Designing a minibinder against a cytochrome c domain

A histidine on one of the target's helices lies at the middle of this binding site, with small residues beside it and charged ones farther out. The target is a cytochrome c domain-containing protein from Gammaproteobacteria, and the design is an 82-residue minibinder that meets it with two helices.

Target sequence: MQLVADLTEPQRQLFEQGKLSAHTCKACHGRAGISNSPMYPSIAGQAETELANALLAYRSGERKHALMTPQARGLNDAEISALAFYFSLHTAAPE

Starting design: SIKRAARRLVRAARMILRLAEANADSKDKEVIFLVQNARDSVQDMIEDLEEELDEGGDDDEIRRYIYVLRRYRRKFKRILNR

A model of the two together, with the target as the first chain:
Amino acid sequence: MQLVADLTEPQRQLFEQGKLSAHTCKACHGRAGISNSPMYPSIAGQAETELANALLAYRSGERKHALMTPQARGLNDAEISALAFYFSLHTAAPE
Amino acid sequence: SIKRAARRLVRAARMILRLAEANADSKDKEVIFLVQNARDSVQDMIEDLEEELDEGGDDDEIRRYIYVLRRYRRKFKRILNR
Repeated sequence: MQLVADLTEPQRQLFEQGKLSAHTCKACHGRAGISNSPMYPSIAGQAETELANALLAYRSGERKHALMTPQARGLNDAEISALAFYFSLHTAAPE
Repeated sequence: SIKRAARRLVRAARMILRLAEANADSKDKEVIFLVQNARDSVQDMIEDLEEELDEGGDDDEIRRYIYVLRRYRRKFKRILNR
């Protein structure tokens, strides 16, 4: 995980907002965003823009998935931004 | 907000519990991992909600979420201890 102590005050607030919103994500994707199941991809360390764009695509219906579409529909823009920032700072899963 | 996050987790917990109950006779490793992750997320959310009550004073909706999440945590623990 990238060091939180190096974050500016606005970044720390965004990180904490993402941490709060992430509880539901972690229920499937794992506590650190690293999944121990082949059904649920690891999301830790993915690029912030890729995470945000995936959530936006699920929310809009551009991408469809029986599990992710309803999860994304409940997220507002601020939550998507915070989640993308939060998980992008995590250490990626080893390949 | 914390209330939005709690509501979303309750919905996810319900879905995960239904999946686990549908596979009650199975030792499906993926279902067990899902229940373990859900228990951990529910515990973490309860701690955040309890802290919110301590800092923000009495709030009936937050108390209701804690109550519901504790029930899910107990059900998940039972599944894992079978």

All structures and binding effects here come from computation, not experiment. Each variant is made from the reference, the best design so far, and compared with it.

At the start, helix 1 of the binder lays Ile2 and Ala5 against the target's Leu20 and Leu9 against its His23, while Arg4 and Arg8 form salt bridges with its Glu79. Helix 2 runs from the target's loop at Asn36 to Tyr40, past its Ala27 and Arg31, and back to His23, which binder residues Ser41, Met45 and Asp48 all contact.

L9F+A12L+M45Y ranks about level with the starting design and is not kept. On helix 1, Phe9 and Leu12 both rest against target Thr24, but the backbone hydrogen bond from position 9 to that threonine disappears. On helix 2, Tyr45 bonds to the backbone of target Leu20, while Ser41 loses its bond to that of His23. The gains and losses may cancel.

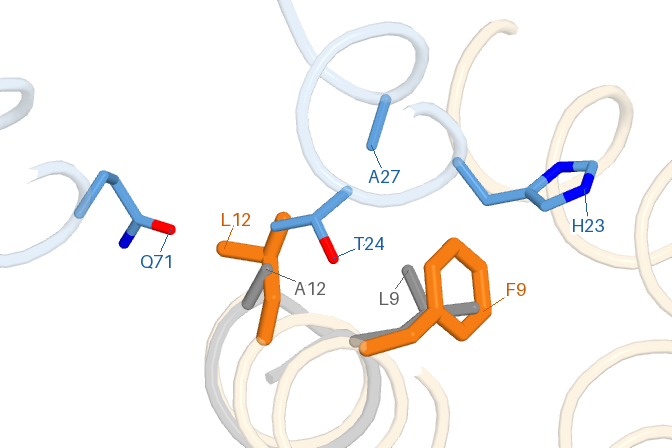
L9F and A12L near target His23 and Thr24, with old side chains in gray, new ones in orange and target residues in blue. Only one of the repeated predictions is pictured each time, with dashes for its possible hydrogen bonds; a bond that most other predictions lack is treated as absent in the text.

M45Y alone is predicted to bind more weakly. Met45 lies against target His23, and with tyrosine in its place the binder cannot be positioned reliably. The rigid ring may fit less easily than a flexible methionine.

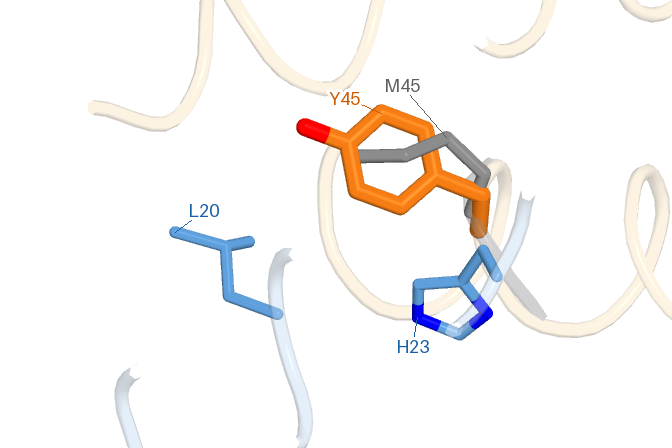
M45Y with target Leu20 and His23.

F33V+D44A leaves predicted binding about the same, so the reference stands. These shorter helix 2 side chains give up the packing of Phe33 on target Asn36 and the salt bridge from Asp44 to target Arg31. Binder Asp40 also leaves Arg31, while Met15 finds target Leu67. Either the lost contacts contribute little here or the new one compensates.

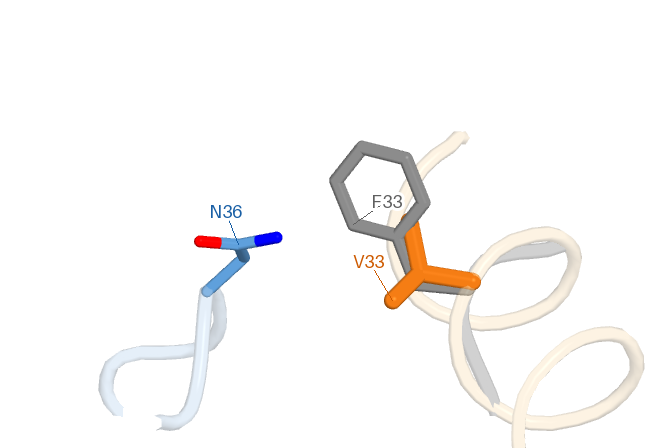
F33V beside target Asn36.

R8V scores below the reference. From helix 1, Arg8 lies along the target's Thr24 and Leu75, hydrogen-bonds to the Gly74 backbone and pairs with Glu79. Valine has neither the reach nor the charge for this, which probably explains why the variant has no well-defined binding position.

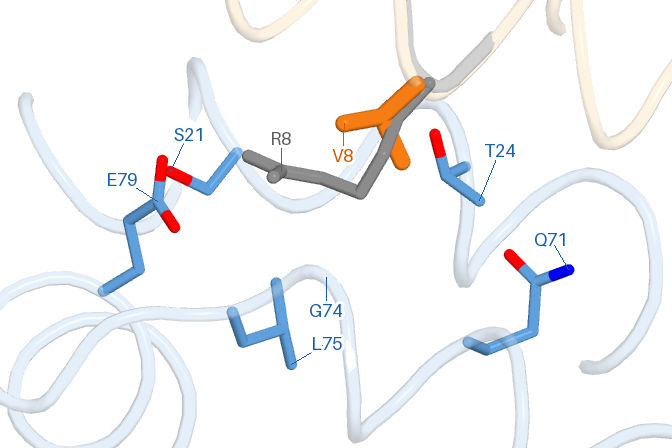
R8V among target Thr24, Gly74, Leu75 and Glu79.

E30D+F33E+A38S is predicted to bind more tightly and becomes the reference. Early in helix 2, Asp30 keeps the hydrogen bond to target Ser37 and the contact with Met39, though not with Pro38. Glu33 rests on target Asn36 as phenylalanine did, and adds a hydrogen bond to its backbone. Ser38, like the alanine, only grazes target Ala27, and binder Met15 gains contact with target Leu67. A polar partner may suit the loop's exposed backbone, but no single change can take the credit.

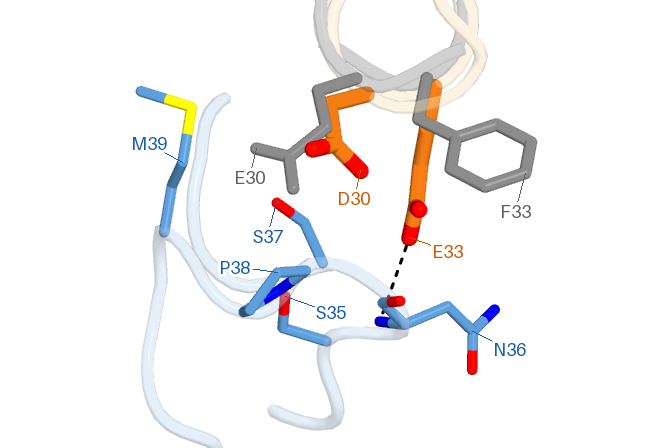
E30D and F33E along target Ser35 to Met39.

With A12L, the ranking hardly moves, and the change is dropped. Leucine presses against target Thr24, which alanine only brushes, but binder Leu9 loses its backbone bond to that residue and Met15 parts from target Leu67. The extra bulk seems only to trade contacts.

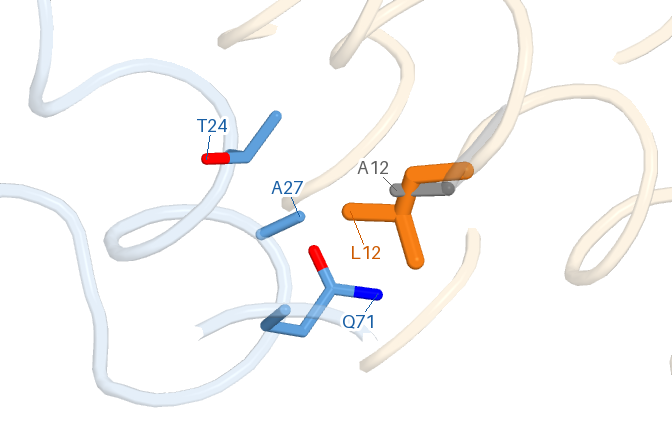
A12L near target Thr24, Ala27 and Gln71.

N37R+M45S is expected to be a weaker binder. Where Asn37 meets only target Ala27, arginine also reaches Cys28 and Gly30 and bonds to the Cys28 backbone. Ser45 still touches target His23. However, binder Asp30 and Glu33 lose their hydrogen bonds to the loop, and Ala5 comes off target Leu20, suggesting that the local gains come with a poorer overall fit.

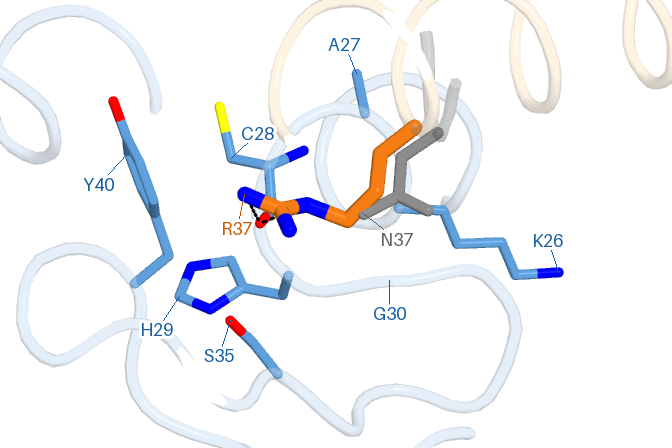
N37R with target Ala27, Cys28 and Gly30.

E33Q+L34H+D44E ranks worse than the reference. His34 keeps the leucine's contacts with target Cys28 and Tyr40 and adds a hydrogen bond to the tyrosine, and Glu44 pairs with target Lys26 as well as Arg31. Against that, Gln33 loses the backbone bond to target Asn36, and binder Asp40 slips off Arg31. The new polar contacts may not repay these losses or the cost of taking histidine out of water.

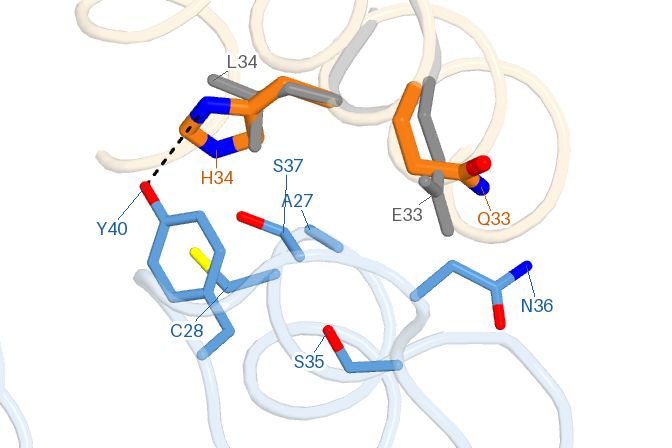
L34H and E33Q near target Cys28, Asn36 and Tyr40.

E33Y+S41A+D48E is predicted to bind worse. Tyr33 lies on target Asn36 and Ser37 without the glutamate's backbone bond. Ala41 lacks the hydroxyl that bonds to the backbone of target His23 and Ala27, and the longer Glu48 no longer bonds to His23. Every change removes hydrogen bonding, which is the likely cost, though the shares are unknown.

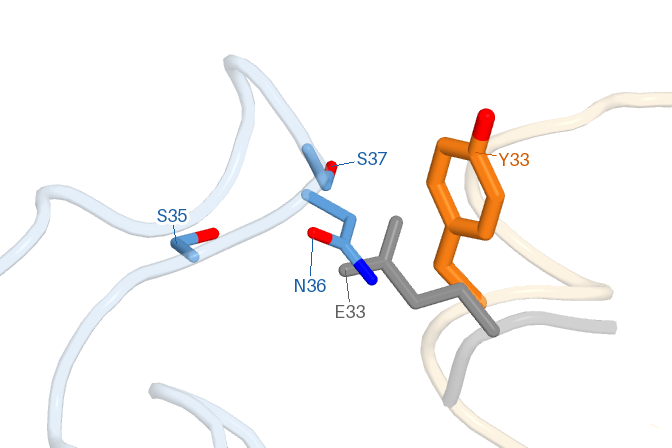
E33Y beside target Ser35, Asn36 and Ser37.

D40F+E55K scores above the reference, and both changes carry forward. Phe40 lies against target Arg31 as the aspartate did, and an aromatic ring can offer arginine a broad face and a cation–π attraction. Position 55, farther along helix 2, has no lasting target contact before or after, and binder Met15 loses target Leu67. The ring is a plausible cause, but the charge reversal could also contribute.

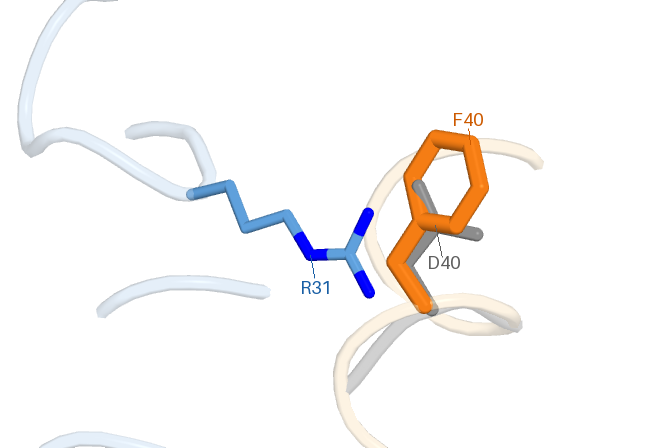
D40F with target Arg31.

R8V+D30L+L34I is predicted to bind far more weakly, with no dependable placement on the target. It removes the side chains behind Arg8's salt bridge to target Glu79 and Asp30's hydrogen bond to target Ser37, and reshapes the one lying on target Cys28 and Tyr40. Given its result alone, R8V probably accounts for part of the drop.

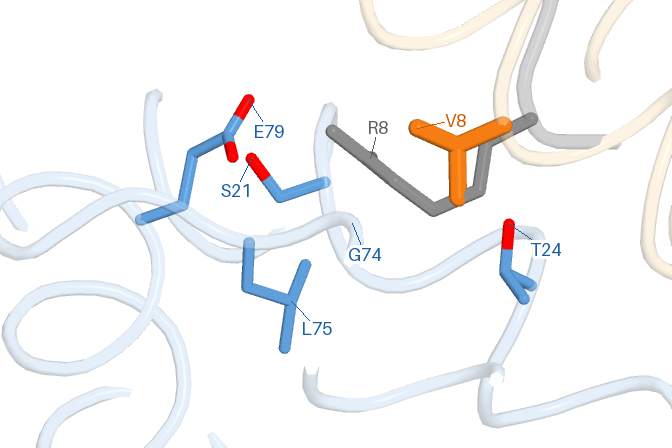
R8V near target Gly74, Leu75 and Glu79.

M45Y, made on this newer reference, ranks far worse. Exchanging the methionine against target His23 for tyrosine again leaves the binder's position uncertain, so there are no new contacts to interpret.

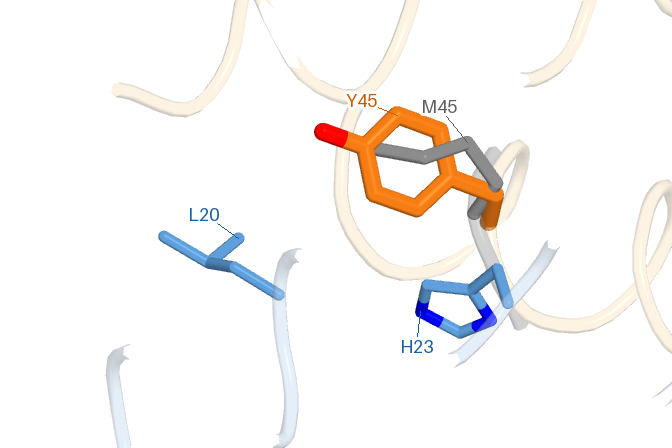
M45Y beside target Leu20 and His23.

L34E+N37S+S38F is expected to be a much weaker binder, and no trustworthy complex emerges. In the reference, Leu34 covers target Cys28 and Tyr40, while Asn37 and Ser38 face target Ala27. A charge on that nonpolar patch could be costly, as could a large ring close to the alanine.

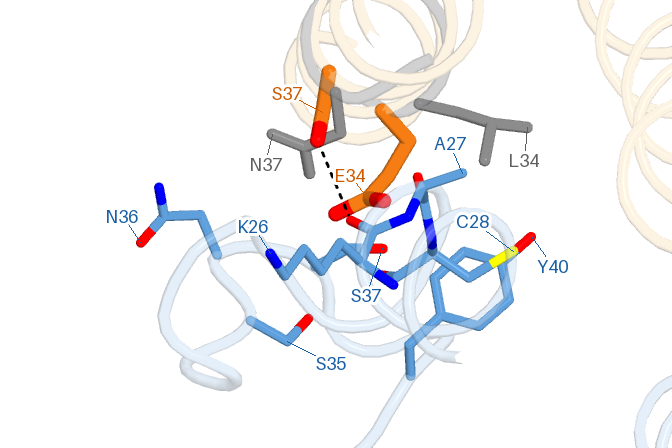
L34E and N37S with target Ala27, Cys28 and Tyr40.

R4Q+I16V+E33A scores far below the reference and has no settled position on the target. Glutamine cannot replace Arg4's salt bridge to target Glu79, nor alanine Glu33's bond to the backbone of target Asn36. Ile16 only skims target Ala27, so the polar losses are the likelier causes.

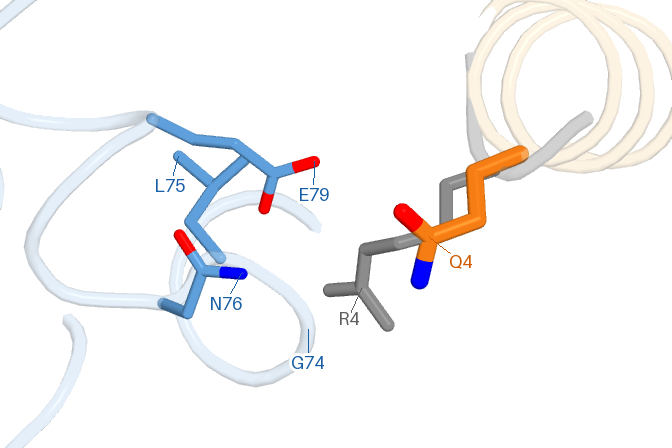
R4Q near target Gly74 and Glu79.

A12T is predicted to bind better and joins the reference. Where alanine scarcely reaches target Thr24, threonine sits against it and hydrogen-bonds to target Gln71, although binder Asp30 loses touch with target Met39. Unlike leucine here, threonine preserves Leu9's backbone bond. It appears small enough for the gap, with a hydroxyl suited to its polar edge.

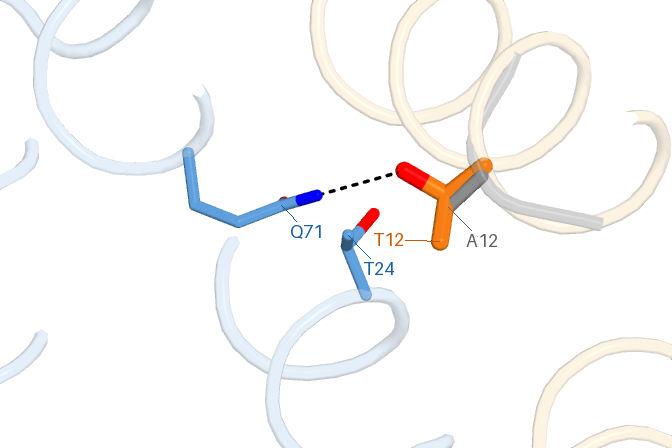
A12T with target Thr24 and Gln71.

For L9F, predicted binding is much weaker. The ring contacts target His23 and Thr24, but leucine's backbone bond to Thr24 is gone. Binder Arg8 also comes off Thr24 and Ser41 loses its bond to the His23 backbone, while Asp30 regains target Met39. Phenylalanine may pry the middle of the interface apart, a cost perhaps masked earlier by its companion changes.

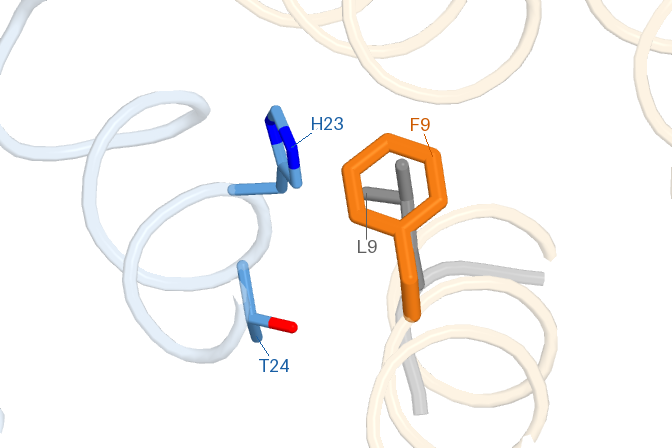
L9F beside target His23 and Thr24.

M45Y, now alongside Thr12, scores far below the reference. This time the tyrosine has a defined position, touching target Leu20 as well as His23, and binder Asp30 regains target Met39. Yet Arg8's packing and Leu9's backbone bond, both to target Thr24, are lost. The large ring seems to make room by shifting helix 1.

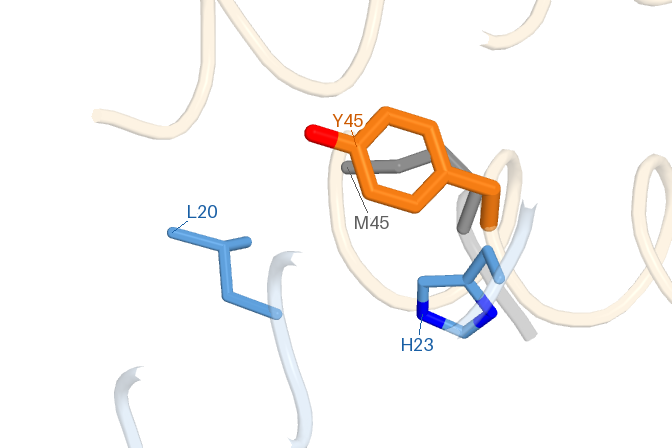
M45Y near target Leu20 and His23.

M45L is expected to be a stronger binder and is kept. Leucine lies on target His23 just as methionine does, and nothing changes elsewhere, so the contacts do not explain the gain. Its compact, less flexible side chain may be cheaper to hold in place.

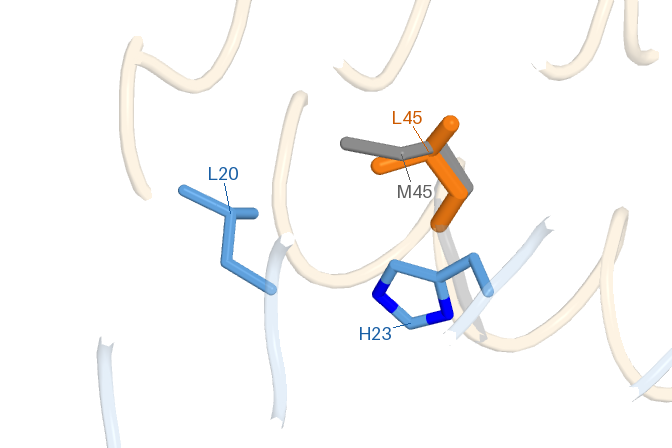
M45L with target Leu20 and His23.

D44N+L45F ranks far worse. Neutral Asn44 loses the salt bridge to target Arg31 and merely brushes His23, while Phe45 takes over leucine's contact with that histidine. Added packing of binder Leu9 on target Thr24 and of Asp30 on target Met39 does not compensate. Since an earlier variant tolerates losing this salt bridge, the ring is the stronger suspect, though neither change is tested alone.

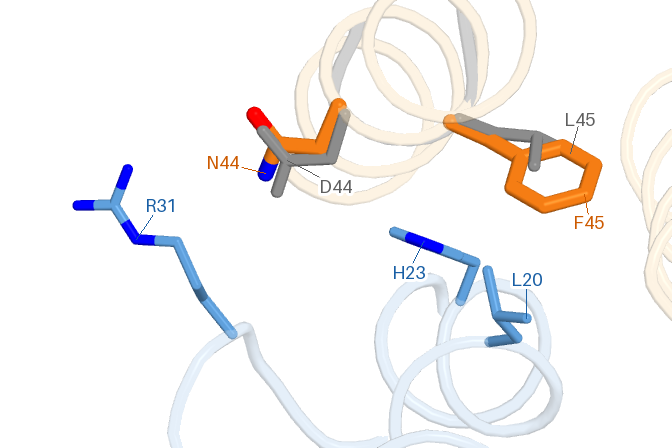
L45F and D44N near target Leu20, His23 and Arg31.

The best design overall is the M45L variant, which carries A12T+E30D+F33E+A38S+D40F+M45L+E55K. It ranks far better than the start, and its interface is predicted with confidence.

Final design: SIKRAARRLVRTARMILRLAEANADSKDKDVIELVQNSRFSVQDLIEDLEEELDKGGDDDEIRRYIYVLRRYRRKFKRILNR

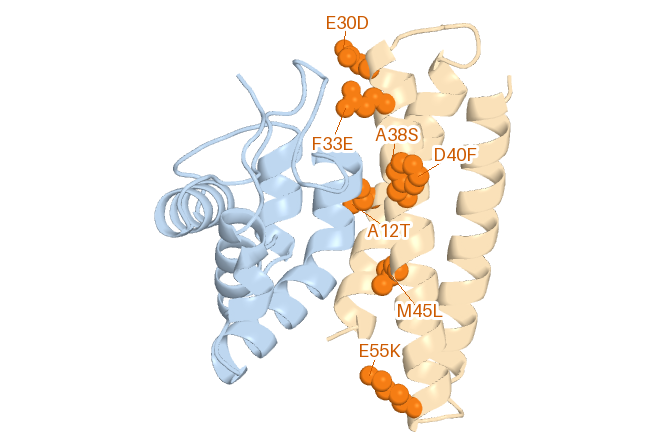
The final complex, with the target in pale blue, the binder in pale orange and side chains that differ from the start as orange spheres.

On binder helix 1, the predictions favor arginines at 4 and 8 facing target Gly74 and Glu79, with the direct evidence at 8. They favor leucine at 9 against target His23, and a small, hydrogen-bonding threonine at 12 between target Thr24 and Gln71. On helix 2, leucine is the preferred residue at 45, also against His23. Grouped changes give less certain support to Asp30 and Glu33 for bonding to the target's loop, Leu34 on its Cys28 and Tyr40, Phe40 on its Arg31, and Ser41 and Asp48 as hydrogen-bond partners around its His23.

The predictions generally disfavor aromatic rings at binder positions 9 and 45, and both variants with a polar residue at 34 fare poorly. Side chains that gain packing at the expense of existing hydrogen bonds, especially around target His23 and Thr24, are best avoided.